Scientist: The target is the archaeal UPF0212 protein EF808_07920, possibly just one domain of it: MNYLVVLEVPVVLRNVGTRDDAANIAISQVGKKLKRVNLEYVKIDIGASQCPMCSGLFSSAFVVGKMGLVGVYLTMKVFNAENEKHAENIAKSSIGRALKDVPLKTYDIERLKE

The starting minibinder is: MKPRYIALLKDPEGGQFLLTAENKEEAKERFRGIIKMLTKEEAKELRKAMKKHHVKPPVYDPDNDKIIEIEQ

Predicted structure:
Amino acid sequence: MNYLVVLEVPVVLRNVGTRDDAANIAISQVGKKLKRVNLEYVKIDIGASQCPMCSGLFSSAFVVGKMGLVGVYLTMKVFNAENEKHAENIAKSSIGRALKDVPLKTYDIERLKE
Amino acid sequence: MKPRYIALLKDPEGGQFLLTAENKEEAKERFRGIIKMLTKEEAKELRKAMKKHHVKPPVYDPDNDKIIEIEQ
Repeated sequence: MNYLVVLEVPVVLRNVGTRDDAANIAISQVGKKLKRVNLEYVKIDIGASQCPMCSGLFSSAFVVGKMGLVGVYLTMKVFNAENEKHAENIAKSSIGRALKDVPLKTYDIERLKE
Repeated sequence: MKPRYIALLKDPEGGQFLLTAENKEEAKERFRGIIKMLTKEEAKELRKAMKKHHVKPPVYDPDNDKIIEIEQ
């Protein structure tokens, strides 16, 4: 069975002055790390598709004292998994190799049709 | 969508950083996990900047519609 797994990934940035800079740098850094392990097909978004508190889209970028925190959401298609848990484990293992020492949390899992 | 606990940080200009969690303790641990990614000097700088700008790492409790501060 095929699954769409979304992982929530906190990214810390140094020497950033604006939220836009933090977001752009976070996307670039994560993209480079994913490319090194052949995961460039993983979709990178800032914030979630739906905020659990307000039901709207949100941008998760925060800057204080030239330190940036960015909430990055990675969407990975996982093929031929036995179940949701297996798909989750595959995604965390694959992305975890790219983004070492980053606490990953499963934000969402959707079974794909066909 | 059912409510989730939220570790929410707001910067002085209204930017938000949001982490989801299944309970209050997980929210605290996720924020602590971010701190562990930093060097000791970086963590000290972040906490200093947060204190200077009155930014606290709040955990939103959707069951009570309130924010709970995380002590460090």

Colleague: The structures and binding effects are all computed estimates that only experiments could confirm.

Scientist: The first binder mutant combines G14→I in strand 2, E26→W in helix 1 and M50→I in helix 2. How does it compare with its parent?

Colleague: G14 grazes target R19, E26 forms a salt bridge with target K105, and M50 has no steady target contact. The mutant scores below the parent, which stays. It cannot be placed reliably on the target, so its contacts are unknown. Losing the salt bridge or crowding the glycine site could be responsible.

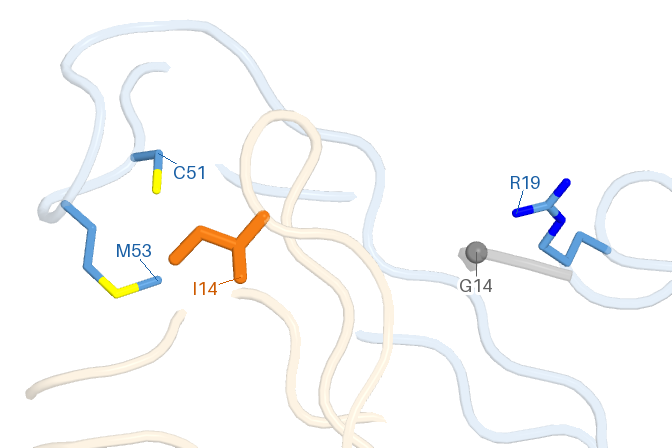
G14→I is overlaid on the parent's pose near target R19, C51 and M53, with the old side chain gray, the new one orange and target residues blue. These views use one predicted model apiece and draw its polar contacts as dashes; only those that persist from model to model count as bonds in the text.

Scientist: What about G15→R, L18→S and T20→S, all in strand 2?

Colleague: G15 brushes target R19, A61 and F62. L18 rests against target F58, its backbone hydrogen-bonding to S60. T20 bonds to target E8 through backbone and side chain, and touches Y107. The mutant scores about level with the parent and is not kept. R15 meets the like-charged target R19, S18 trades F58 for another bond to S60, and S20 retains the E8 bonds and Y107 contact. Gains and losses may cancel.

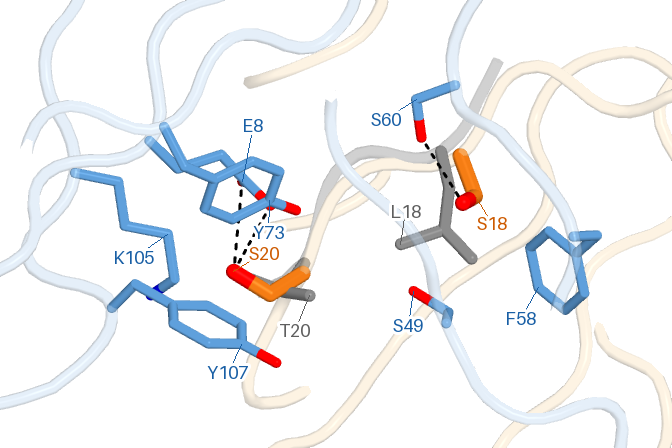
T20→S and L18→S are shown with target E8, F58, S60 and Y107.

Scientist: And T20→S with N23→T in a loop and P58→Y in strand 3?

Colleague: Of these, only T20 steadily touches the target, at E8 and Y107. The combination is computed to be favorable and becomes the parent. S20 keeps the same partners, while T23 and Y58 make no lasting target contact. The contacts don't explain the gain, and no single mutation can be credited.

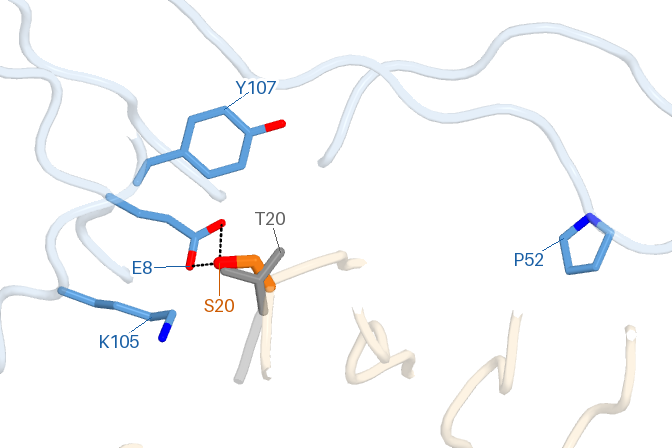
T20→S is shown with target E8, P52, K105 and Y107.

Scientist: How do K10→M in strand 1, M37→I in helix 1 and V55→L in a loop fare?

Colleague: K10 lies against target M53, and V55 against target F62. M37 contacts target V12, V102 and P103, with a backbone hydrogen bond to R14. This mutant is inferior by the score, so the parent stays. Its placement is too uncertain to read contacts. Branched isoleucine may fit less well than flexible methionine, but any of the mutations could be at fault.

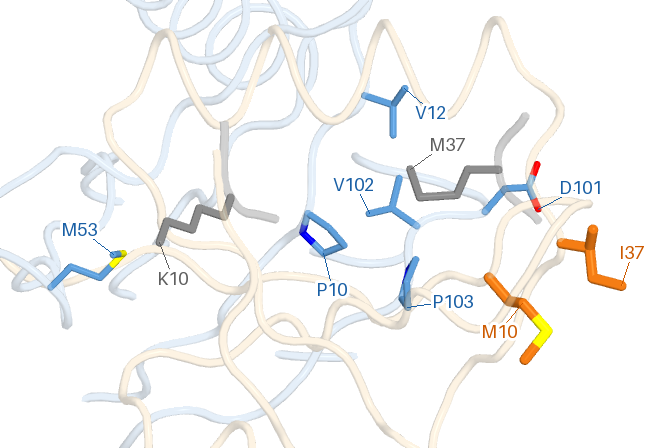
M37→I and K10→M are overlaid on the parent's pose near target V12, M53, V102 and P103.

Scientist: What does L38→M do alone, in the loop after helix 1?

Colleague: L38 sits against target V12 and M67. The mutant is predicted to bind more tightly and is carried forward. M38 touches only V12, but binder D11 gains a salt bridge with target R19, M37 reaches target P10, and E42 reaches target M67. An unbranched side chain may let the surrounding interface settle more comfortably.

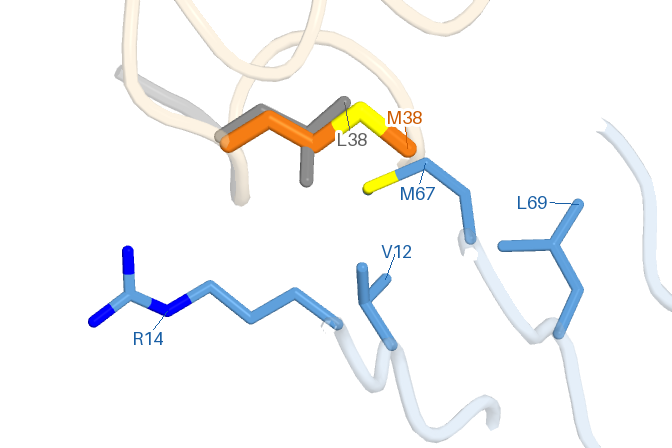
L38→M is shown with target V12, R14, M67 and L69.

Scientist: What happens with K10→Q, E26→Q and the loop mutation E13→H?

Colleague: In this parent, K10 skims target F62, E13 skims target R19, and E26 pairs with target K105. The set is computed to be unfavorable and is dropped. Q10 now leans on target F62 and H13 on target M53 and C54, but Q26 hardly reaches K105. Binder L9 and D11 lose F62, and D11 loses its R19 bridge. The new contacts probably don't repay those losses.

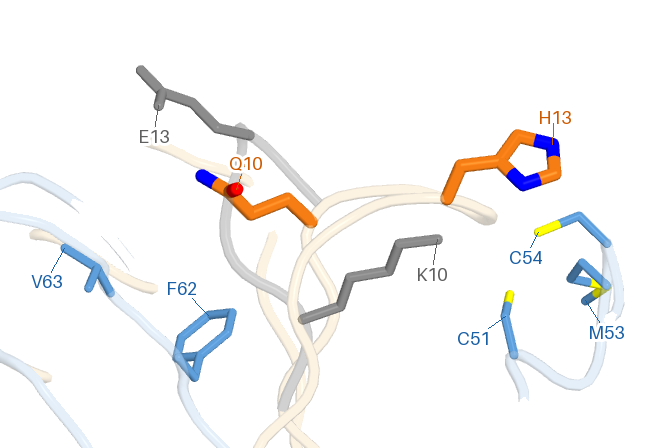
E13→H and K10→Q are shown near target M53, C54 and F62, with the parent overlaid on the mutant's pose.

Scientist: And G14→Q by itself?

Colleague: The glycine has just a glancing contact with target R19. Weaker binding is predicted, so G14 stays. Q14 gains contact with target F62 and a backbone bond with V63, while binder D11 loses both those partners and its R19 bridge. The glutamine seems to displace a more useful neighbor.

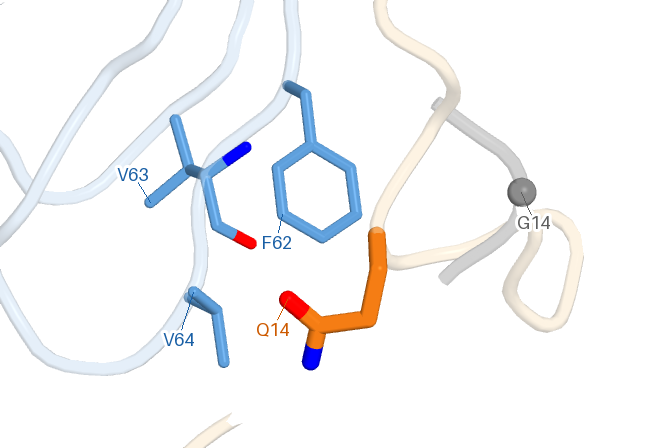
G14→Q is shown near target F62, V63 and V64, with the parent overlaid on the mutant's pose.

Scientist: What if S20→G removes that side chain?

Colleague: S20 hydrogen-bonds to target E8 and touches Y107. The mutant scores below the parent and is set aside. Glycine keeps the backbone bond to E8 but loses the side-chain bond and the Y107 contact. That suggests the hydroxyl matters, although glycine may also loosen the strand.

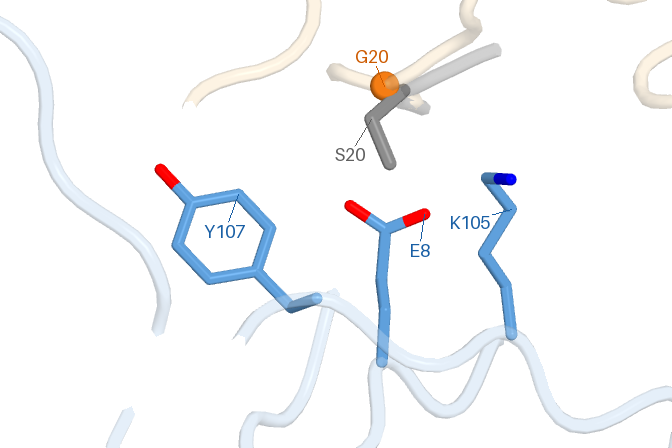
S20→G is shown with target E8, K105 and Y107.

Scientist: And S20→E?

Colleague: It replaces the same serine beside target E8 and Y107. By the score it is inferior, so S20 remains. E20 makes no bond to E8 and only brushes Y107. A longer, negative side chain is probably unwelcome beside the target glutamate, whereas serine and threonine can donate a hydrogen bond to it.

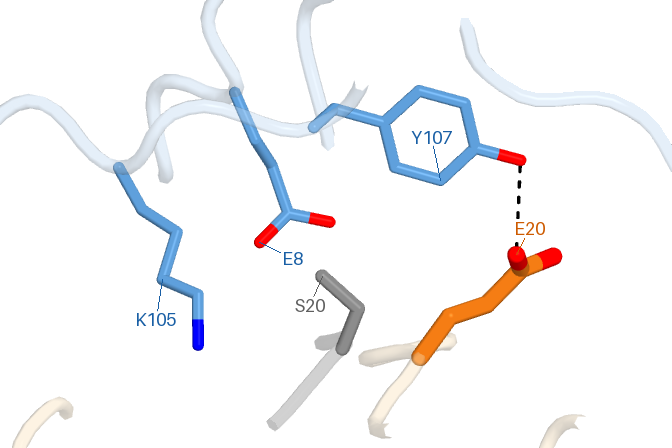
S20→E is shown with target E8, K105 and Y107.

Scientist: How about A21→Q in strand 2, E22→R in the following loop and E42→R in helix 2?

Colleague: A21 and E22 lightly touch target K105, and E42 lies against target R14 and M67. This mutant scores far below the parent and is discarded. Q21 bonds to target E8 and R22 grazes target T106 and Y107, while R42 puts positive charge beside target R14. Binder D11 and Q16 lose their bonds to the target backbone. Repulsion and a disturbed strand pairing are plausible causes, though the mutations aren't separated.

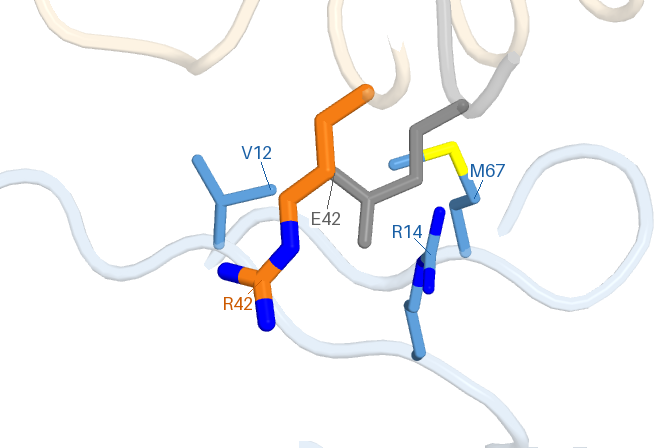
E42→R is shown with target V12, R14 and M67.

Scientist: What does the uncharged substitution E42→Q do?

Colleague: E42 again starts against target R14 and M67. The mutant is predicted to bind more weakly, so the glutamate stays. Q42 keeps R14 but loses M67. Negative charge probably suits the arginine's neighborhood, even though this parent shows no salt bridge there.

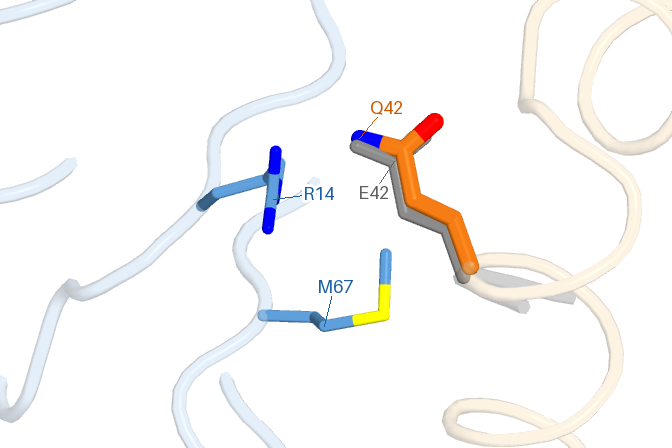
E42→Q is shown with target R14 and M67.

Scientist: And F31→Y in helix 1?

Colleague: F31 has no persistent contact with the target. The mutant is superior by the score and becomes the parent. Y31 has none either, so the contacts offer no explanation. An effect on the binder's own fold is possible.

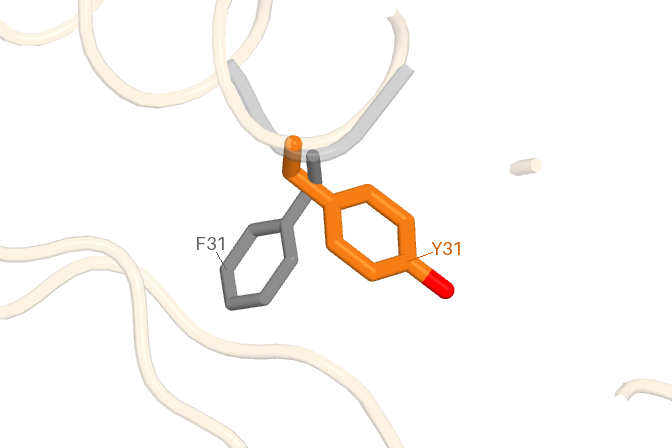
F31→Y is shown with no target residue close enough to draw.

Scientist: What about M1→N at the N terminus, with I34→V and I35→L in helix 1?

Colleague: I34 touches target P10, and the others have no steady target partner. The mutant scores above the parent, so all three mutations are kept. V34 still meets P10, N1 and L35 remain without steady contacts, and binder M37 gains target P10 and V12. The helix may seat itself better, but which mutation helps is unresolved.

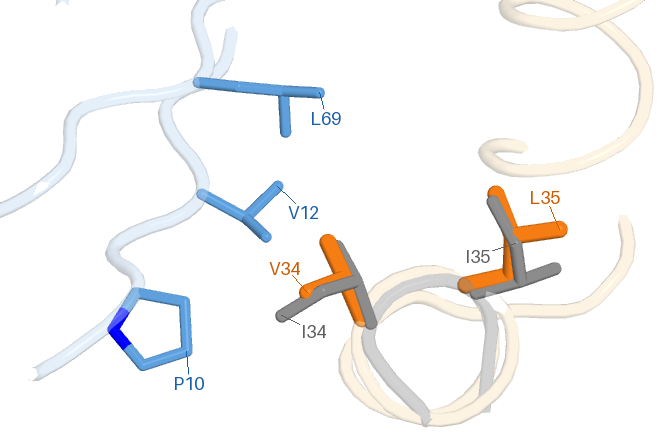
I34→V and I35→L are shown with target P10, V12 and L69.

Scientist: How does Q16→S in strand 2 compare?

Colleague: Q16 lies against target F58 and pairs its backbone with target A61. The mutation is computed to be strongly unfavorable and is not kept. S16 preserves the backbone bond but loses F58. Serine is probably too short to cover that aromatic ring, and backbone pairing alone seems insufficient.

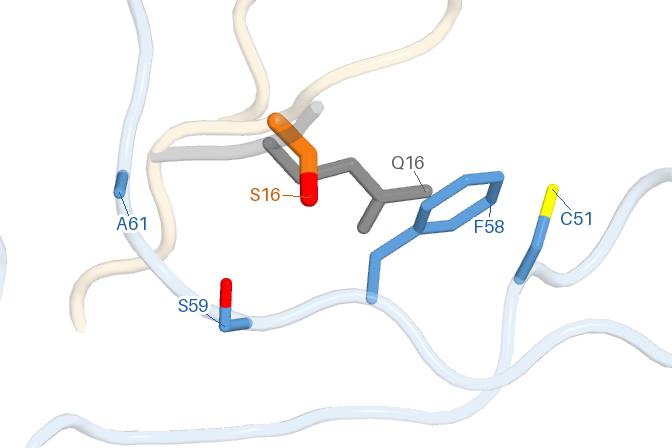
Q16→S is shown with target C51, F58, S59 and A61.

Scientist: And D11→Y in strand 1?

Colleague: D11 forms a salt bridge with target R19, touches F62 and bonds to the backbone of V63. The mutant scores below the parent, which stays. Y11 keeps F62 and V63 but cannot form the bridge, and binder F17 loses target P10 and G71. Both the lost charge and the added bulk may contribute.

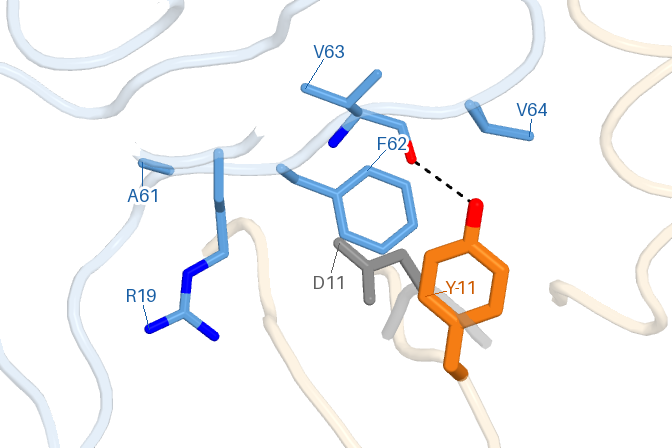
D11→Y is shown with target R19, F62 and V63.

Scientist: What about G15→R with D65→K in strand 4 and Q72→N at the C terminus?

Colleague: G15 skims target R19, A61 and F62, while D65 and Q72 lack steady target contacts. Binding is predicted to be weaker, and the parent is retained. K65 and N72 gain no partners, R15 presses against target R19, and binder D11 and Q16 lose their bonds to the target backbone. Repulsion may contribute, but G15→R also appears in a mutant that scores level with its parent, so it cannot take sole blame.

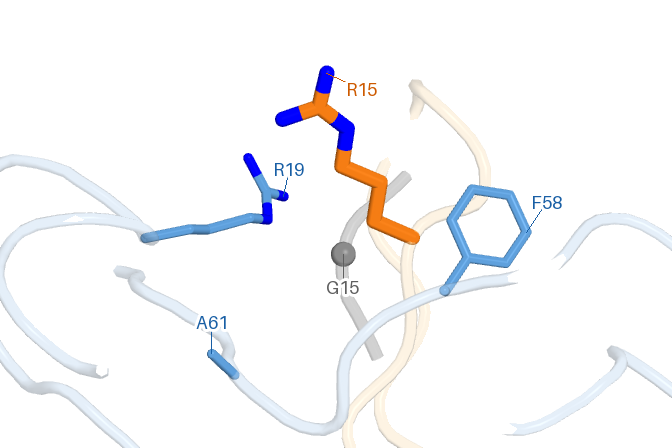
G15→R is shown with target R19, F58 and A61.

Scientist: Which design is best overall?

Colleague: The one carrying M1→N, T20→S, N23→T, F31→Y, I34→V, I35→L, L38→M and P58→Y. It scores far above the start, and its interface is predicted with confidence: NKPRYIALLKDPEGGQFLLSAETKEEAKERYRGVLKMMTKEEAKELRKAMKKHHVKPYVYDPDNDKIIEIEQ

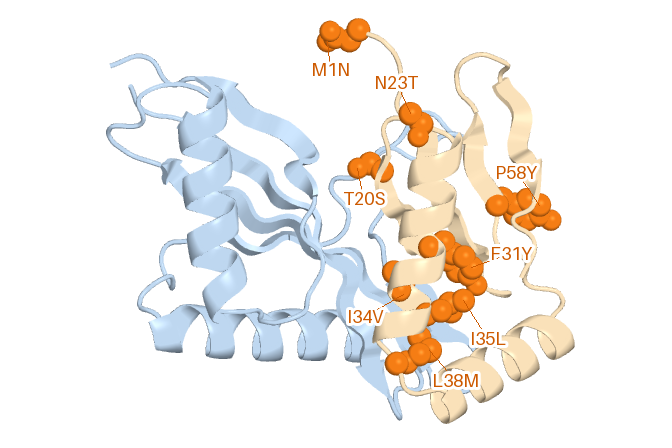
The whole final complex is shown with the target pale blue, the binder pale orange and side chains that differ from the start as orange spheres.

Scientist: So what does this target want from a binder?

Colleague: The predictions favor a strand 2 that hydrogen-bonds to target A61, S60 and E8. Along it, they favor glutamine's reach at binder position 16 for target F58, and a small hydroxyl side chain at 20 for target E8. Binder F17, never varied, covers target P10, F62 and L69. Nonpolar residues at binder positions 34, 37 and 38 cover the patch around target P10, V12 and M67, with methionine preferred to leucine at 38.

They also favor acidic residues facing the target's positive charges: binder D11 with R19, E42 with R14 and, less certainly, E26 with K105. They argue against shortening Q16 to serine, putting glycine or glutamate at 20, enlarging G14 or removing those acidic charges. Arginine facing a target arginine also looks best avoided, although it appears only alongside other mutations.